User: The target is an anti-sigma factor antagonist from Acidobacteriota.

Target sequence: MLEIQTRRVEPDIVVLEIAGKITLGRESKELEWATENLVREQQKKIIFDLTGVTRIDSTGVGIIVMSAAQVKNSGGELRVAGAMGHVEQVLRLSSVDKLVALHPSATAAATGF

Starting binder: MKEKFKKIIKELADLLDKKGYDAEEVEEEAEEILEKFSDKEMKEFFEWLLENAGGYSSFDISDEDAREVAMAVLRALISRMLRELRDDDDDDDD

Model: All structures and binding effects here are computed rather than measured.

User: What is the predicted binding consequence of the binder mutations I61L and R75L?

Model: Decline. Originally, loop residue I61 lies against the target's K98 and L99, and R75 in helix 4 against its S58. The mutant cannot be placed reliably, so the contacts cannot explain the loss. The starting design remains the reference.

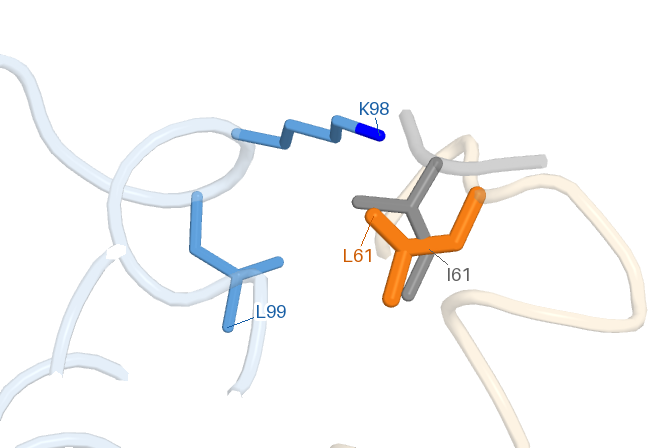
I61L beside the target's K98 and L99, with the old side chain gray, the new one orange and target residues blue. Throughout, dashed lines are the polar contacts of just the one model drawn; only those that persist from model to model count as bonds in the text.

User: Is A53P with S57K a predicted improvement or a regression?

Model: A large regression, with no dependable binding position. A53 grazes the target's M66, while S57 touches its K72 and hydrogen-bonds to its N73 backbone. Proline may disrupt helix 3, and lysine may repel K72.

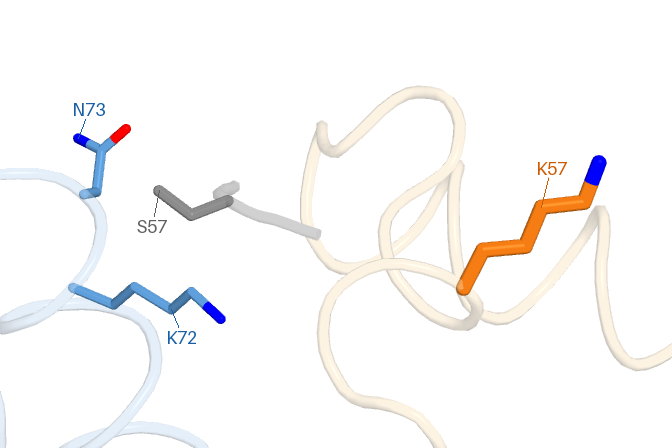
S57K laid onto the earlier pose, near the target's K72 and N73.

User: True or false: V73I with R80H strengthens predicted binding.

Model: False; it gets far weaker, and the placement becomes uncertain. In helix 4, V73 rests on the target's V65 and M66, and R80 forms a salt bridge with its E32. Shorter, mostly neutral histidine is unlikely to keep that bridge, though isoleucine may also contribute.

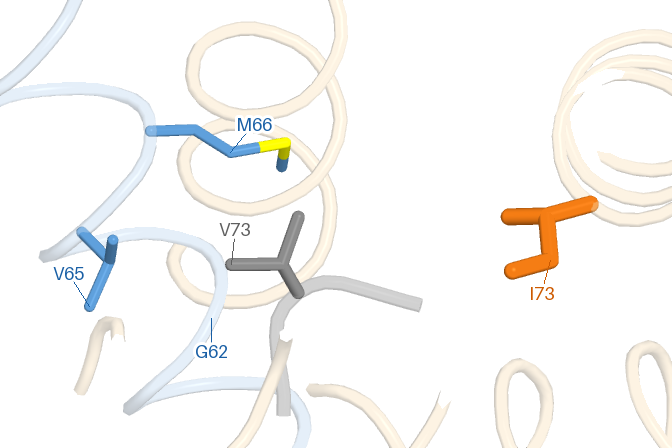
V73I laid onto the earlier pose, near the target's G62, V65 and M66.

User: What verdict describes the expected effect of A72L with S79L?

Model: Decline, and a steep one. In helix 4, A72 sits against the target's V61, and S79 brushes its G25 and T59. No convincing complex emerges, perhaps because leucine crowds one or both sites.

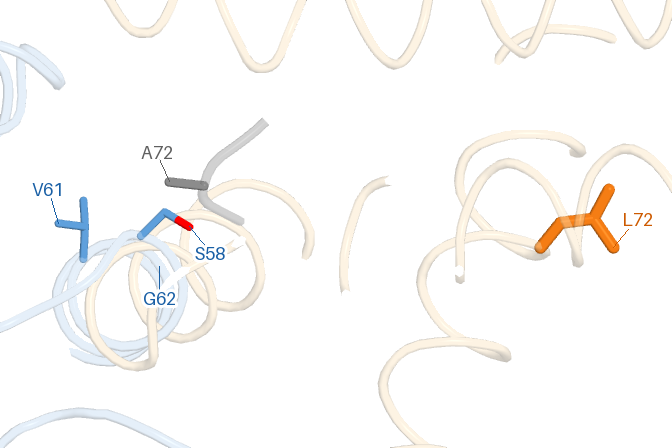
A72L laid onto the earlier pose, near the target's S58, V61 and G62.

User: Do F59L and E68N improve on the reference in the predictions, or regress?

Model: They regress, leaving the binding position unresolved. The ring of loop residue F59 spans the target's A68, A69, K72 and L99, while E68 in helix 4 meets its S94. Smaller leucine may cover that patch less well, but neither mutation is tested alone.

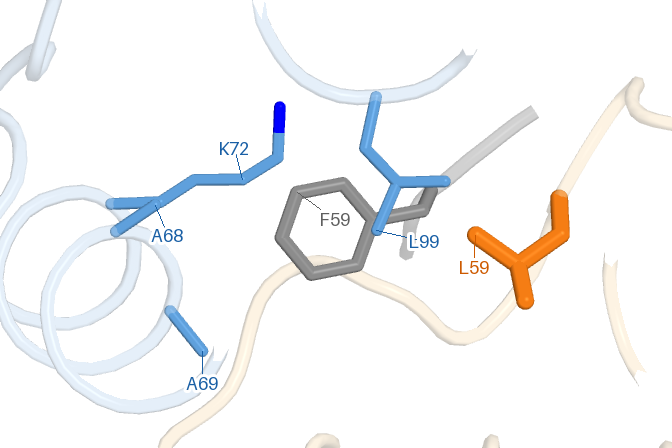
F59L beside the target's A68, A69, K72 and L99.

User: True or false: F46L with Y56L strengthens modelled binding.

Model: False; it is essentially unchanged, although the binder sits differently. In helix 3, F46 contacts the target's V65, and leucine reaches both V65 and L99, keeping the patch hydrophobic. Loop residue 56 loses its faint contact with the target's N73. Neither mutation is kept.

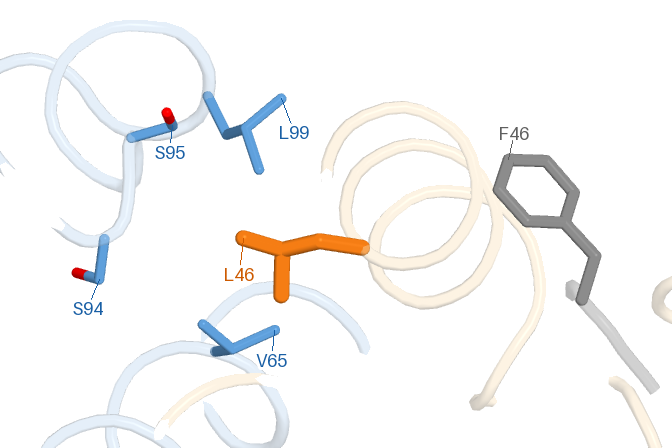
F46L near the target's V65 and L99, with the old binder laid onto the new pose.

User: How do L50V and R83L affect predicted binding?

Model: Negligibly. In helix 3, valine keeps L50's contact with the target's A69 but loses M66. In helix 4, leucine lies against the target's G25 and K29, giving up R83's hydrogen bond to the G25 backbone and salt bridge with E32. That bridge appears dispensable here. The reference stands.

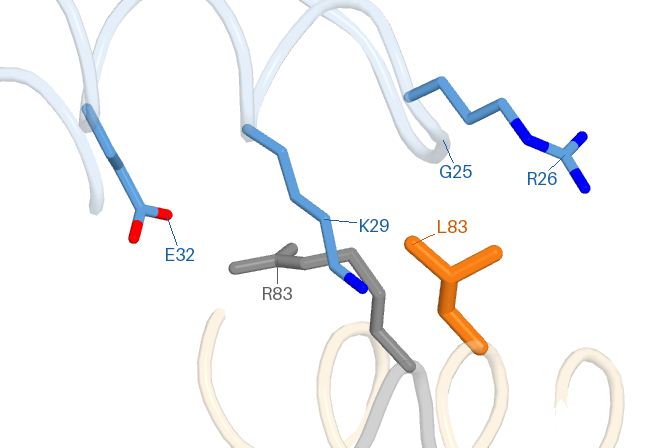
R83L beside the target's G25, K29 and E32.

User: Is E27Q with S79A an expected improvement or a regression?

Model: An improvement. E27 in helix 2 has no lasting contact, whereas glutamine hydrogen-bonds to the target's T59, plausibly because its amide can donate a hydrogen. Residue 79 stays small, grazing the target's L24 and T59 instead of G25 and T59, and the binder's A23 now meets L24. The pair shares the credit, and this design becomes the reference.

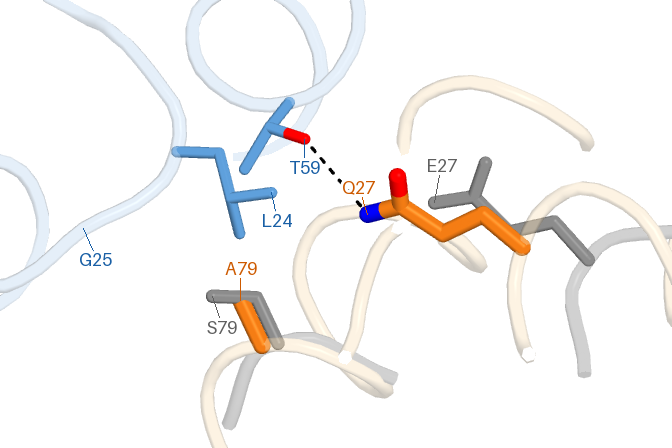
S79A and E27Q near the target's L24, G25 and T59.

User: True or false: G55L with Y56H strengthens computed binding.

Model: False; it barely changes. In the new reference's loop, G55 makes a backbone hydrogen bond to the target's N73, and Y56 covers its M66, A69 and Q70. Now L55 covers A69 and Q70, while H56 makes the backbone bond. The swap may even out, and it is not kept.

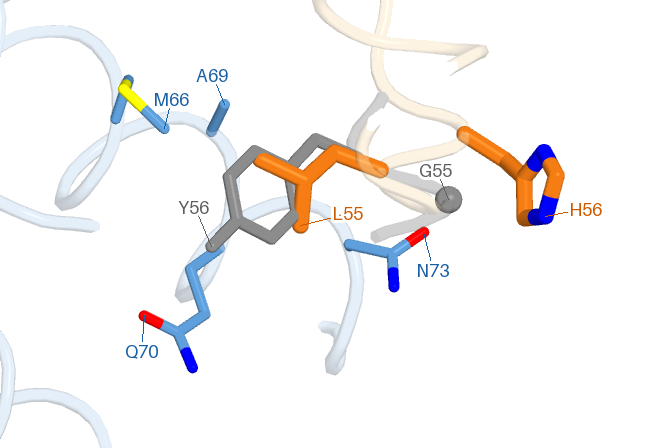
G55L and Y56H beside the target's M66, A69, Q70 and N73.

User: Give a verdict on the predicted consequence of F46Q with A76F.

Model: Decline, a large one, with no reliable placement. A76 in helix 4 nestles against the target's G62, I63 and M66, where a ring probably cannot fit. Glutamine also puts a polar group where F46 meets the target's hydrophobic V65.

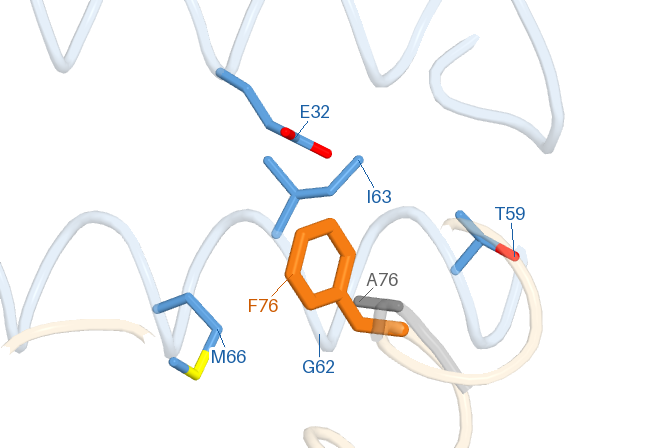
A76F near the target's T59, G62, I63 and M66.

User: Is D65L with V73F a modelled improvement or a regression?

Model: A severe regression, without a trustworthy complex. D65 in helix 4 hydrogen-bonds to the target's S95 and forms a salt bridge with its K98; leucine's side chain can do neither. Phenylalanine may also overfill V73's place against the target's V65 and M66.

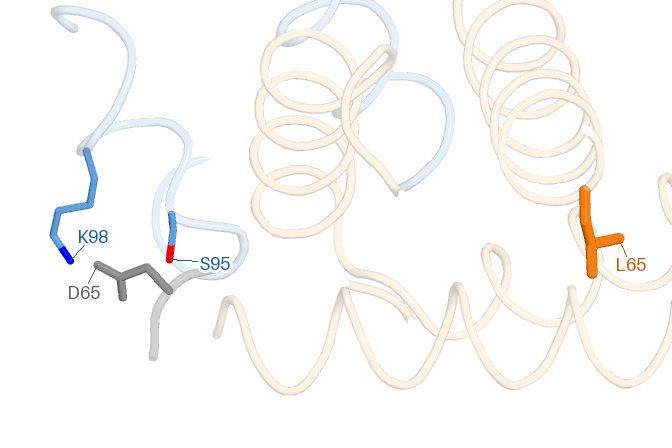
D65L laid onto the earlier pose, near the target's S95 and K98.

User: True or false: S57E with V69A strengthens predicted binding.

Model: False; it stays about level. Residue 57 loses its hydrogen bond to the target's N73 and only skims A69 and N73. In helix 4, V69 contacts the target's V65, S95 and L99, while alanine just brushes S94 and L99. The binder's D65 now bonds to S95 through backbone. Valine's bulk seems unnecessary, but the reference stays.

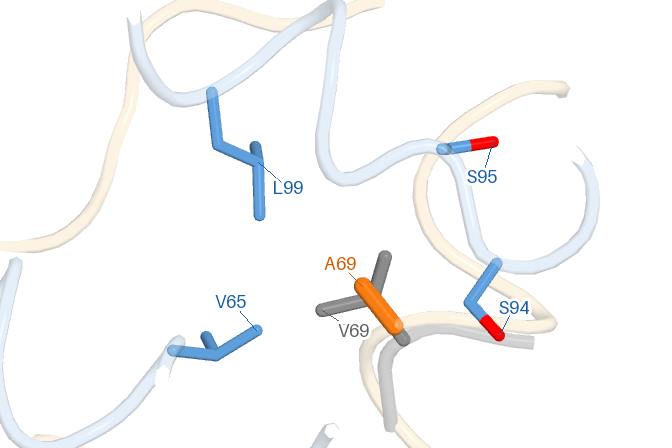
V69A near the target's V65, S94, S95 and L99.

User: What is expected from M71F with R75V?

Model: Decline, and a sharp one. Residue 71 in helix 4 stays off the target, and valine still touches the target's S58, as R75 does. The binder's A53 gains contact with M66, but its Q27 loses the hydrogen bond to T59. These shifts do not fully explain so large a drop.

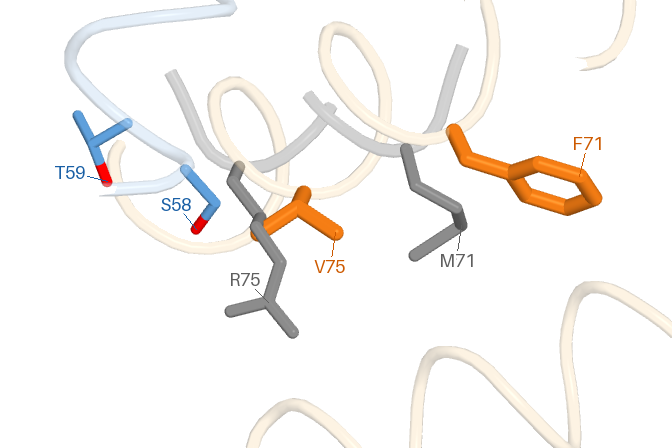
R75V and M71F with the target's S58 and T59.

User: Is E24Q with V73L a predicted improvement or a regression?

Model: Neither; it performs on par and is not kept. Residue 24 in helix 2 grazes the target's L24 either way. L73 holds the target's M66 but loses V65. The binder's R80 gains M66, while its L50 loses A69 and its V69 loses V65. Position 73 apparently tolerates some extra bulk.

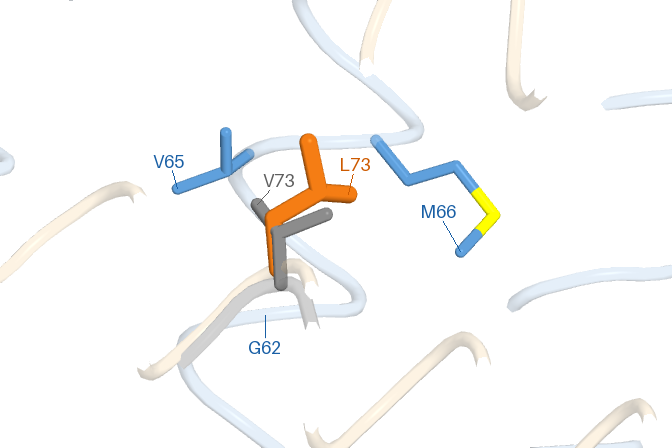
V73L beside the target's G62, V65 and M66.

User: True or false: D65E with A76L strengthens computed binding.

Model: False; it becomes much weaker, with no settled position. Glutamate keeps D65's charge, but its length may misalign the bonds to the target's S95 and K98. Leucine, like phenylalanine earlier, probably crowds A76's niche at the target's G62, I63 and M66. Either mutation could be responsible.

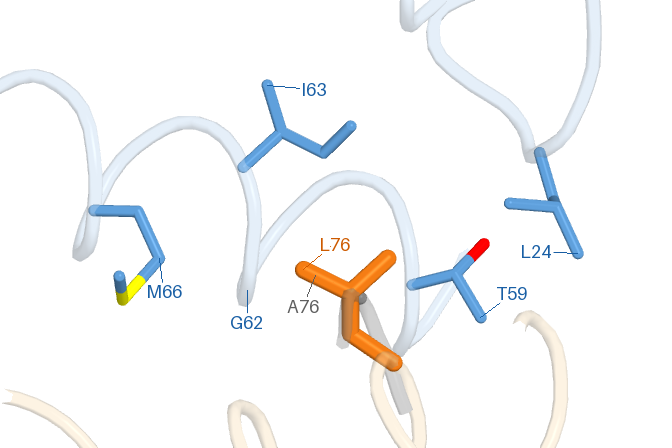
A76L near the target's G62, I63 and M66.

User: Which word sums up the predicted effect of L50I with A79L?

Model: Decline. Residue 50 still contacts the target's A69. L79 presses on the target's L24 and T59, which alanine only brushes, but the binder's A23 loses L24 and its Q27 loses the bond to T59. Leucine may be pushing helix 2 away.

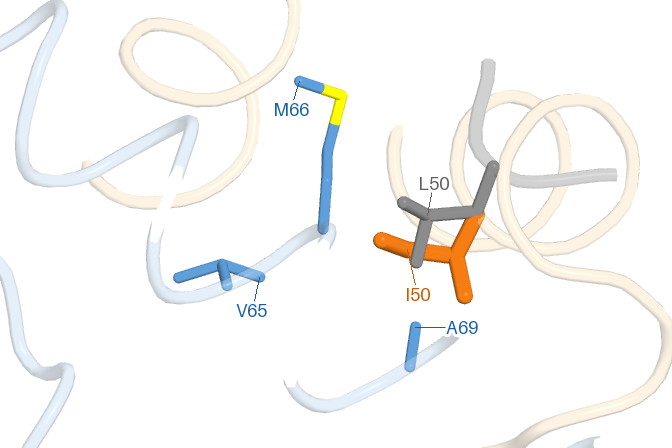
L50I near the target's V65, M66 and A69.

User: Is V69P with D90E an expected improvement or a regression?

Model: An improvement, and the new reference. Proline keeps V69's contacts with the target's S95 and L99 but drops V65. The binder's D65 now leans on K98, losing a hydrogen bond and contact with S95. Residue 90, in the tail, stays off the target. Proline may stiffen the early part of helix 4, but the contacts leave the gain unexplained.

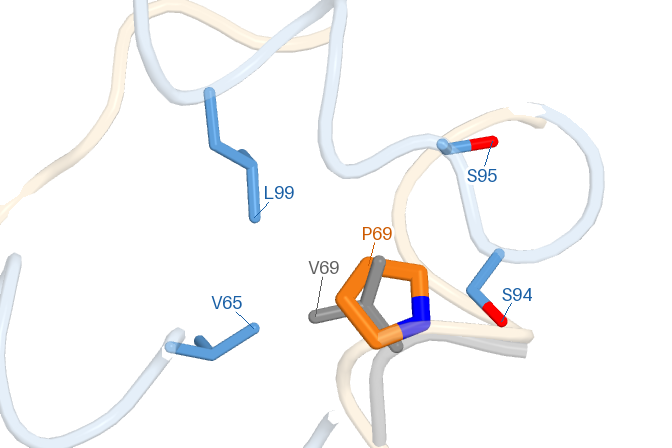
V69P beside the target's V65, S95 and L99.

User: True or false: W48F with G54A strengthens predicted binding.

Model: True, it improves, and this becomes the reference. Neither helix 3 residue has a persistent target contact beforehand. A54 now lies against the target's A69 and Q70 and makes a backbone hydrogen bond to N73, though the binder's L50 loses A69. Alanine may add contact and steady the helix, while F48, still off the target, could help indirectly.

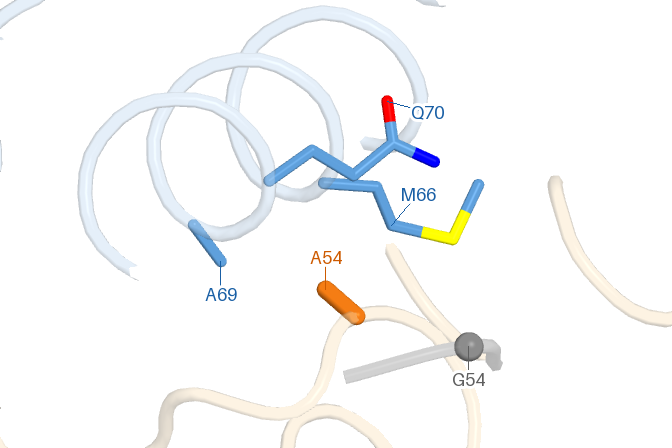
G54A near the target's M66, A69 and Q70.

User: What is the modelled consequence of K10E with R83F?

Model: Decline. Residue 10 in helix 1 stays off the target. F83 keeps the target's K29 and adds W33 but loses the E32 salt bridge. The binder's R80 ends up near like-charged K29, its E24 loses L24, and its Q27 loses T59. Since R83L also gives up the bridge without apparent cost, these wider shifts may matter more.

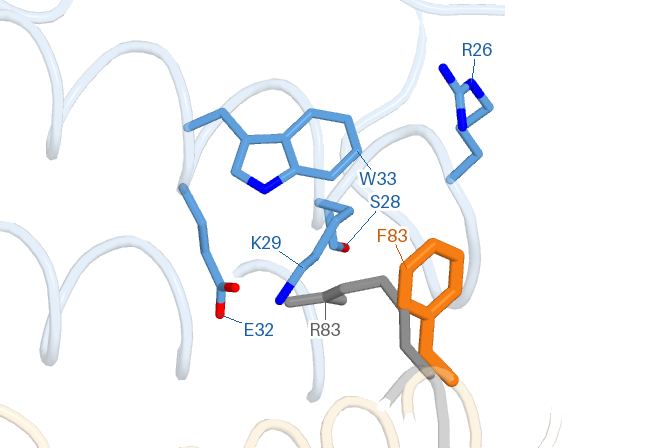
R83F beside the target's K29, E32 and W33.

User: Which design is best overall?

Model: The one carrying E27Q, W48F, G54A, V69P, S79A and D90E. It is predicted to bind far better than the start, with a confidently modelled interface.

Final binder: MKEKFKKIIKELADLLDKKGYDAEEVQEEAEEILEKFSDKEMKEFFEFLLENAAGYSSFDISDEDAREPAMAVLRALIARMLRELRDDDEDDDD

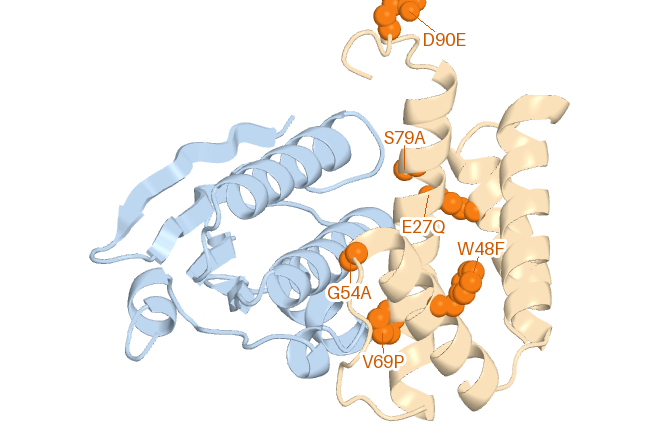
The final complex, with the target pale blue, the binder pale orange and side chains that differ from the start as orange spheres.

User: What does this target want from a binder?

Model: The predictions favor a close, largely hydrophobic fit along the target's helix from S58 to N73, though paired mutations make each preference an inference. On the binder, that means small A72 and A76 against the target's V61, G62 and I63, with F46, L50, V73 and L77 covering its V65 and M66. Binder residues F59, I61 and P69 gather around the target's L99, while A54 and Y56 meet its A69 and N73.

At the edges, the predictions favor polar partners: the binder's Q27 for the target's T59, D65 for K98 and S95, and R80 for E32, supported by the more replaceable R83. They also favor keeping R75 beside the target's S58 and a small residue at binder position 79.

The changes to avoid, judging by designs predicted to bind worse, are bulk at binder positions 72, 76 or 79, a polar residue at 46, proline at 53, and replacement of D65, R75 or R80.